Interviewer: The target is the MATH domain of TNF receptor-associated factor 6 from Cercocebus atys: NGIYIWKIGNFGMHLKCQEEEKPVVIHSPGFYTGKPGYKLCMRLHLQLPTAQRCANYISLFVHTMQGEYDSHLPWPFQGTIRLTILDQSEAPVRQNHEEIMDAKPDLLAFQRPTIPRNPKGFGYVTFMHLEALRQRTFIKDDTLLVRCEV

The starting binder is a nanobody: EVQLLESGGGEVQPGGSLRLSCAASGFTFSRGDMSWYRQAPGKQREWVSYIDSKGITNYAESVKGRFTISRDNAKNTLYLQMSSLRAEDTAVYYCAKDKFDNGLSLDGDQPSVWGQGTLVTVKP

Predicted complex (target, then binder):
Amino acid sequence: NGIYIWKIGNFGMHLKCQEEEKPVVIHSPGFYTGKPGYKLCMRLHLQLPTAQRCANYISLFVHTMQGEYDSHLPWPFQGTIRLTILDQSEAPVRQNHEEIMDAKPDLLAFQRPTIPRNPKGFGYVTFMHLEALRQRTFIKDDTLLVRCEV
Amino acid sequence: EVQLLESGGGEVQPGGSLRLSCAASGFTFSRGDMSWYRQAPGKQREWVSYIDSKGITNYAESVKGRFTISRDNAKNTLYLQMSSLRAEDTAVYYCAKDKFDNGLSLDGDQPSVWGQGTLVTVKP
């Protein structure tokens, strides 16, 4: 199925960099939505306090990538993309942080890329406030889990 | 056509208060992500505050604790309550709307629609 879980280890290091006002931009490995399927990756920011409207937010974007099946797939990319930061608590009620977006076929972000990774990404500039990470167990064993479901 | 019209600017003494309003039309206001920006003479336009369609807010460090952004979806109006005003708050204040809703962005693009601005002058 079209589910990928991105494990971001050493997350405490990334949070320290953000606290020291050093830029944090991380790309996931490329992953396929299926076989055949689209090749995608995610881009995550820990936005600095000076990052204007998205200050102290996690921003999360999806990029199309050149994949081995591209000639057999419909373009532009269409469909629903579910992005989730997983609550890793053992509590009886887990509450993930999740957003659902529809691809917008008229945007460059969803066109078939002509270089290995589409330079345009689409997603959430204000996905999740960093203060919210202190609630529940979003970080466990120094690892954040980010799920993309297509 | 999306239109944004700011009002409520004026002259105020240091430590004083003003409330800015932004009347919005041409879109479903309750779904819009909105910001205030300001531009002092000779300076670049800078972000002041943000409110998304869910009412979640964010503020520039320079105004945090002094300014409050709010929205009234029944009146299609965005507000900025300013208090404890300082000389450095003197600027033209602009209301702005993001191109997409719900925090969505193409690479964190700038707002797509701007108002004409309203002048706030904090006198010595």

Designer: Every structure and outcome here is a computed prediction, with no binding measured.

Interviewer: Numbering each chain sequentially, the first mutation is N102T in the binder's CDR3, where asparagine hydrogen-bonds to target E99. Is predicted affinity enhanced over the start?

Designer: No, diminished. T102 only grazes target I100 and the pose shifts, costing binder K54 its salt bridge to target E99 and binder Y50 its hold on target T126. Threonine may be too short to replace the hydrogen bond. The start remains the reference, the best design so far, on which the next is built.

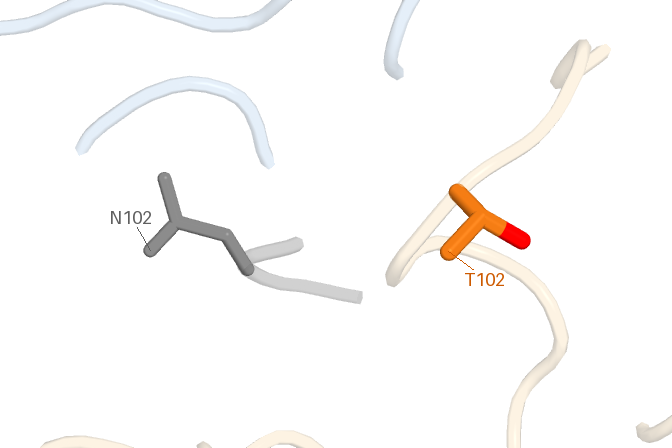
N102T is shown with the old binder laid onto the new pose, the old side chain gray and the new orange; target residues, blue in close-ups, are too distant to appear. Dashes in these pictures mark polar contacts in a single prediction; the text follows the consensus of the predictions, so the two can differ.

Interviewer: Next, N102K replaces the same asparagine, alongside D33N at a CDR1 position with no steady target contact. Where does this design land?

Designer: On par with the reference in the prediction, so neither mutation is kept. K102 forms a salt bridge with target E99, and N33 hydrogen-bonds to target T126. Losses along CDR3 may offset those gains, including the backbone hydrogen bond from binder D107 to target G121.

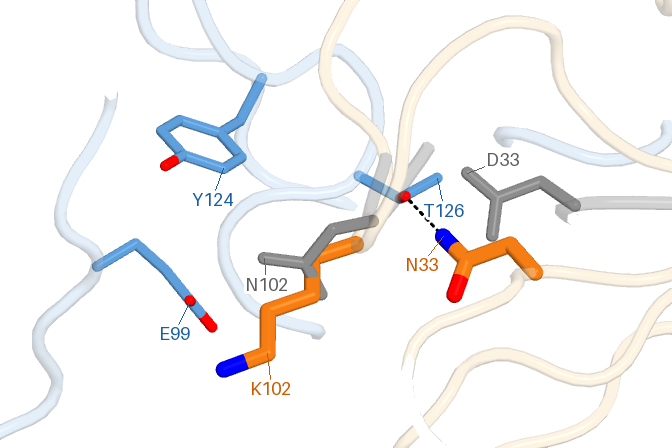
N102K and D33N are shown with target E99, Y124 and T126.

Interviewer: The binder's own residue 99, a CDR3 lysine, has no lasting contact with the target. What's the predicted binding outcome of K99E?

Designer: An improvement, and this becomes the reference. The glutamate finds no steady partner either, so the contacts don't explain the gain.

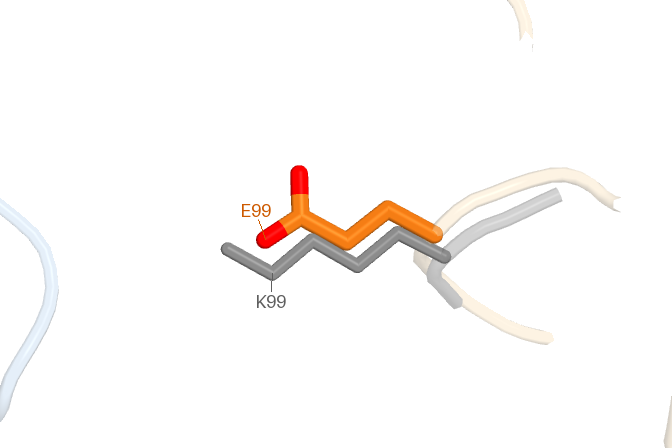
Binder K99E is shown with no target residue near enough to draw.

Interviewer: G108D replaces a CDR3 glycine that brushes target R53, F61 and V125. Is modelled affinity enhanced?

Designer: No, comparable, and the glycine stays. D108 brushes the same residues plus target Q47, but forms no salt bridge with R53, while binder D107 stops packing against target K120. There seems to be room for aspartate, but little for it to do.

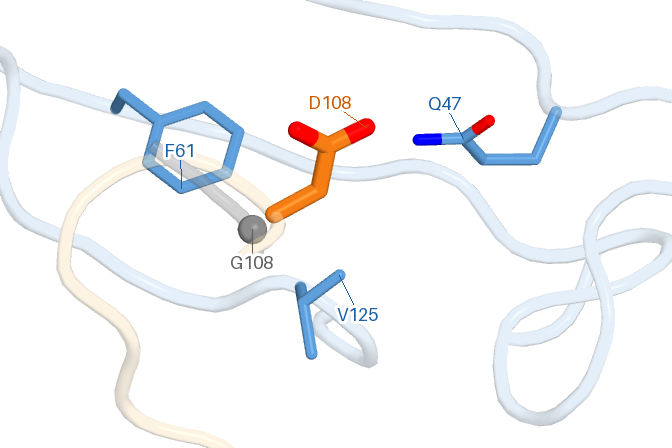
G108D is shown with target Q47, F61 and V125.

Interviewer: Now G32A and D33N in CDR1 come with N102K and S112G in CDR3. Of the old residues, only N102 touches the target in this reference, lightly, at E99 and Y124. Where does the design land?

Designer: Level in predicted binding, so the reference holds. N33 again bonds to target T126 and K102 pairs with target E99. However, binder K54 loses its own bridge to that glutamate, and binder F100 comes away from target L107. The design may simply trade some contacts for others.

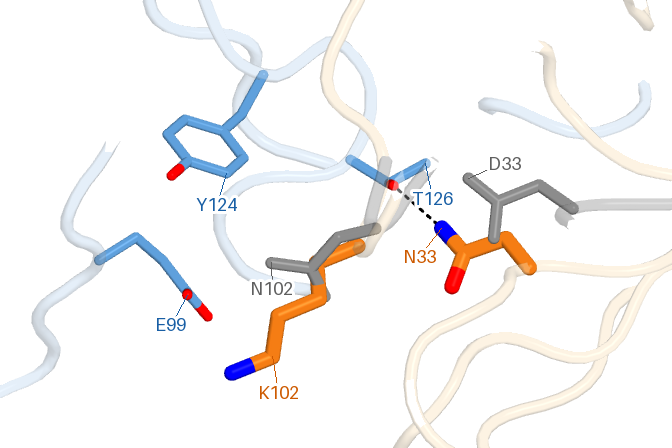
N102K and D33N appear beside target E99, Y124 and T126.

Interviewer: What's the computed outcome of N102K alone, replacing that lightly touching asparagine?

Designer: A reduction in binding, so it is dropped. Here the lysine only skims target E99 and Y124, with no salt bridge. A long, charged side chain plausibly costs more than it returns when it goes unpaired.

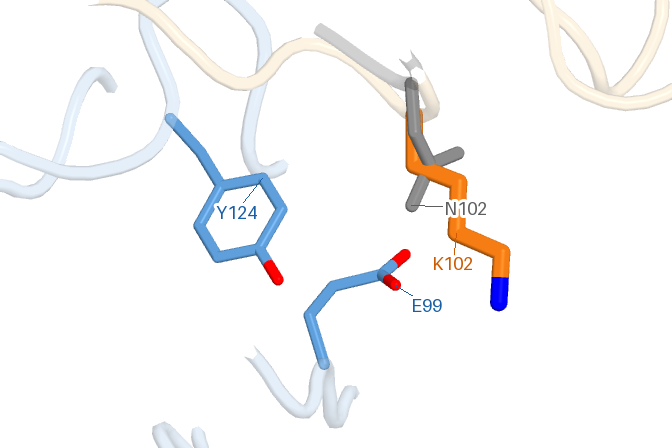
N102K is shown with target E99 and Y124.

Interviewer: The next design pairs D33N with Q110G. D33 has no steady partner, and Q110 in CDR3 just reaches target R53. Is predicted affinity enhanced?

Designer: No, comparable, and neither is carried forward. N33 bonds to target T126, and G110 stays in faint contact with R53. In CDR2, D52 gains a hydrogen bond to target Y57 and I56 packs against target H129. Those CDR2 contacts also appear with N102T and with N102K alone, so they are no guarantee of progress.

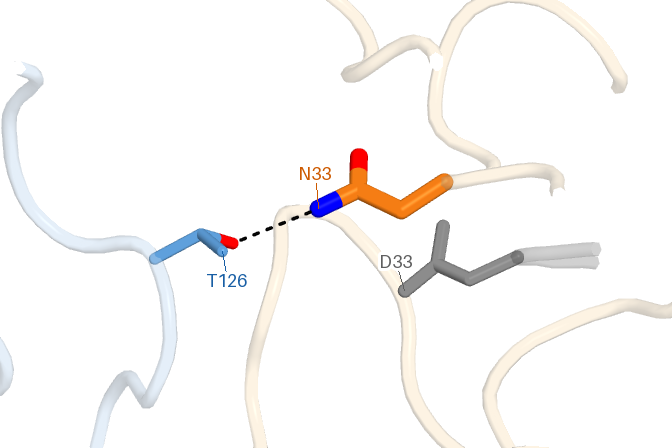
D33N is shown with target T126.

Interviewer: S105 in CDR3 makes a backbone-to-backbone hydrogen bond with target G123 and rests against target V125. Where does S105P land?

Designer: Far below the reference in predicted binding, and it is discarded. No reliable pose emerges, so its contacts can't be read. Proline lacks a backbone NH and restricts the chain's shape, which probably disrupts the strand-like pairing of CDR3 with the target.

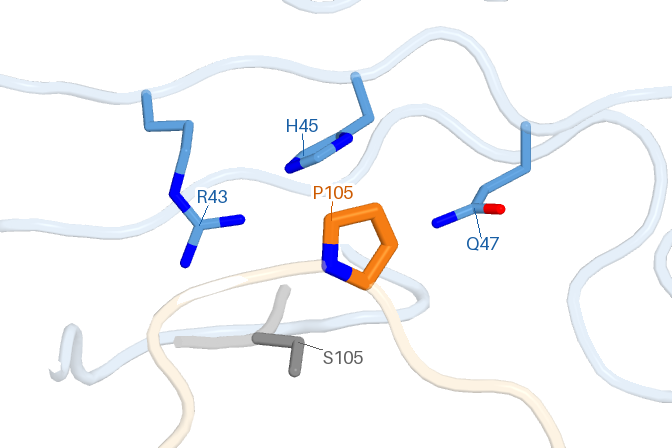
S105P is shown with target R43, H45 and Q47, the old binder laid onto the new pose.

Interviewer: Take R31K, G32A, Q110E and P111L together. The old CDR1 residues have no steady target contact, while Q110 and P111 graze target R53. What's the predicted binding outcome?

Designer: A reduction, so none is kept. E110 packs against R53 and forms a salt bridge with it, while L111, K31 and A32 have no steady partners. Meanwhile, binder F100 leaves target L107, and binder D107 and D109 lose hydrogen bonds to target G121 and R53, respectively. The loop may sit less well, though no single mutation can be blamed.

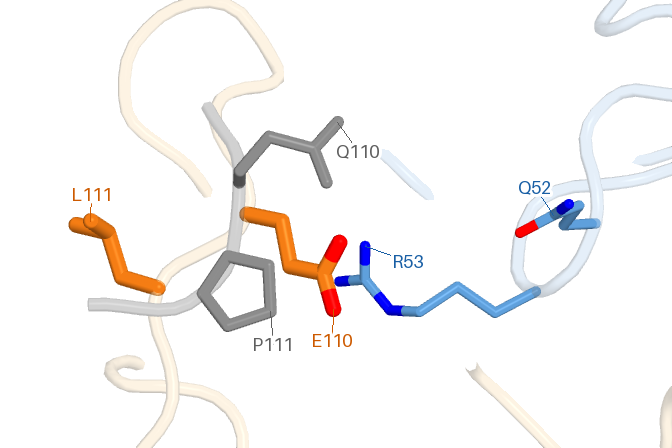
Q110E and P111L are shown with target Q52 and R53.

Interviewer: Now Q110G removes the glutamine grazing target R53, and S112D replaces a serine without steady contact. Is modelled affinity enhanced?

Designer: Yes, enhanced, and both join K99E in the reference. G110 still only grazes R53 and D112 has no steady partner, so the contacts offer no explanation. Glycine might let CDR3 bend more comfortably, but this design doesn't separate the two mutations.

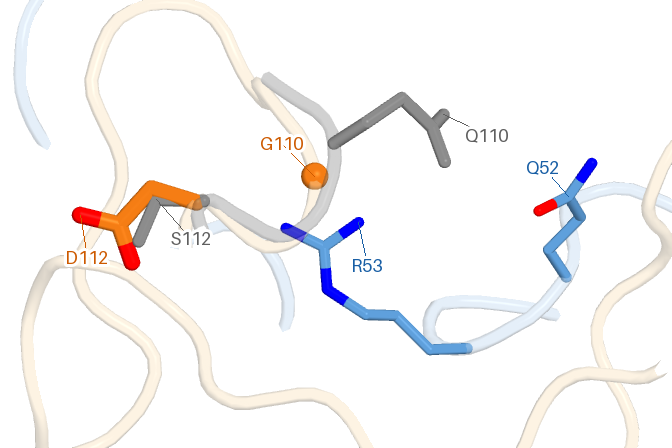
Q110G and S112D are shown with target Q52 and R53.

Interviewer: N102Y puts an aromatic ring where asparagine lightly touches target E99 and Y124. Where does it land?

Designer: On par in the prediction, so N102 stays. The tyrosine merely brushes Y124, while binder Y50 gains a hydrogen bond to target T126. The ring seems to fit without finding a surface to pack against.

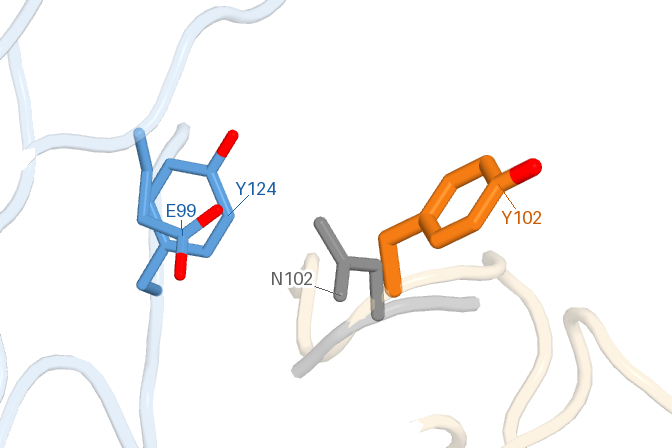
N102Y is shown with target E99 and Y124.

Interviewer: Next come D33N, S53N in CDR2, N102K and D112G. Among the old residues, only N102 has even light contact, with target E99 and Y124. What's the computed binding outcome?

Designer: An improvement, and all four enter the reference. N33 hydrogen-bonds to target T126, and K102 bridges to target E99 while binder K54 keeps its bridge. Binder D52 and I56 engage target Y57 and H129; N53 and G112 have no steady partners. Unlike the earlier designs combining D33N and N102K, this one adds contacts without giving any up. That may explain the gain, but the credit belongs to the set.

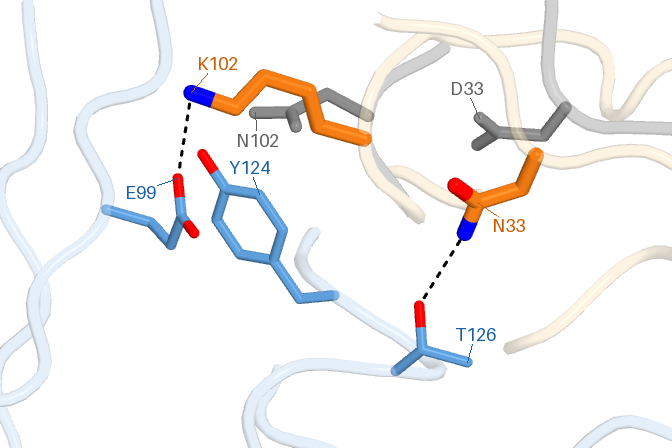
N102K and D33N are drawn with target E99, Y124 and T126.

Interviewer: Binder E99 still has no steady target contact, and E99K restores the original lysine. Is predicted affinity enhanced?

Designer: Yes, slightly, making this the reference. K99 has no steady partner, and binder D98 loses its salt bridge with target R53, so the contacts don't account for it. Since the opposite mutation helps in the starting sequence, the preferred charge probably depends on the rest of the binder.

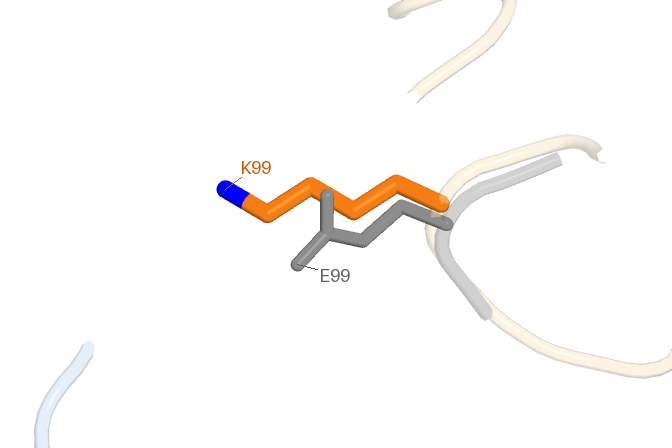
Binder E99K is shown with no target residue close enough to draw.

Interviewer: N58 in CDR2 hydrogen-bonds to the backbone of target R53 and A55. Where does N58L land?

Designer: Far below the reference in modelled binding, so N58 stays. Leucine packs against target R53 and Y57, but its side chain cannot hydrogen-bond. Binder N33 and Y50 also lose their contacts with target T126, and binder D52 its bond to Y57, although D98 regains its bridge. The asparagine likely positions this whole side of the interface.

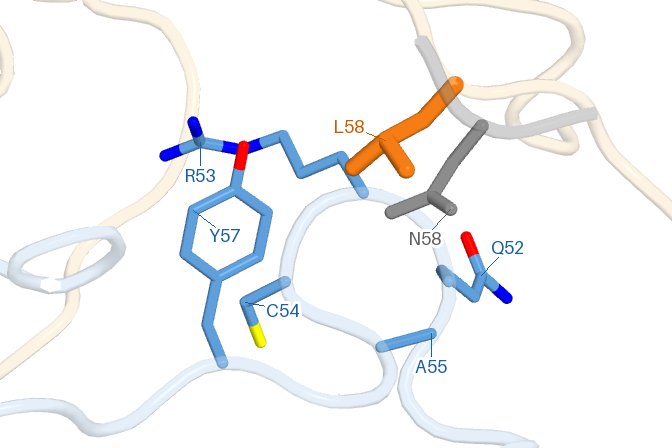
N58L is shown with target Q52, R53, C54, A55 and Y57.

Interviewer: G110Q returns glutamine to where glycine brushes target R53. What's the predicted binding outcome?

Designer: A reduction, so glycine stays. Q110 makes no steady contact, and binder D107 loses its packing against target K120 and its hydrogen bonds to target G121. Gains at binder N58 and D98 don't compensate. This design isolates position 110 and suggests that, in this background, glycine helps seat the loop around D107.

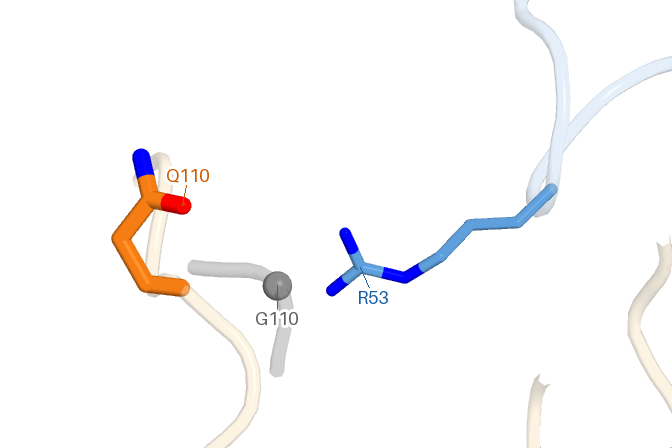
G110Q is shown with target R53.

Interviewer: Which design is best overall?

Designer: The reference reached with E99K, which differs from the start by D33N, S53N, N102K, Q110G and S112G. It is predicted to bind far better than the start, with a confidently modelled interface. Its sequence is: EVQLLESGGGEVQPGGSLRLSCAASGFTFSRGNMSWYRQAPGKQREWVSYIDNKGITNYAESVKGRFTISRDNAKNTLYLQMSSLRAEDTAVYYCAKDKFDKGLSLDGDGPGVWGQGTLVTVKP

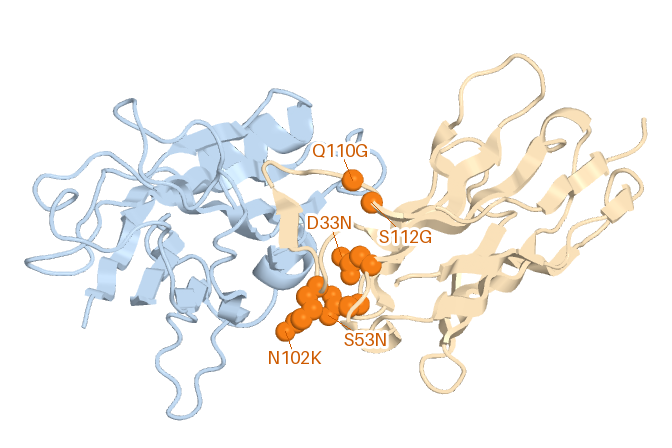
The final complex is shown with the target pale blue, the binder pale orange and the side chains that differ from the start as orange spheres.

Interviewer: What does this target want from a binder?

Designer: The predictions favor a CDR3 that pairs backbone to backbone with the target, with binder G103, S105 and D107 meeting target V125, G123 and G121. Hydrophobic binder residues F100, L104 and L106 gather around target F122, and acidic D107 pairs with target R43. Of these binder positions only 105 is varied, so the others' roles rest on modelled contacts. Further along the loop, glycine is favored over glutamine at 110 in the final background.

Outside CDR3, they favor asparagine at binder 58 to hydrogen-bond the target backbone, with aromatic W47 and Y50 against target R53. Polar N33 and D52 bond to target T126 and Y57, and hydrophobic I56 covers target H129. Lysines at binder 54 and 102 suit target E99, but K102 appears in an improvement only with other mutations and with the existing contacts intact.

The predictions argue against proline at binder 105, leucine at 58, and threonine or an unpaired lysine at 102. They also caution against adding a salt bridge at the expense of the contacts that hold CDR3 in place.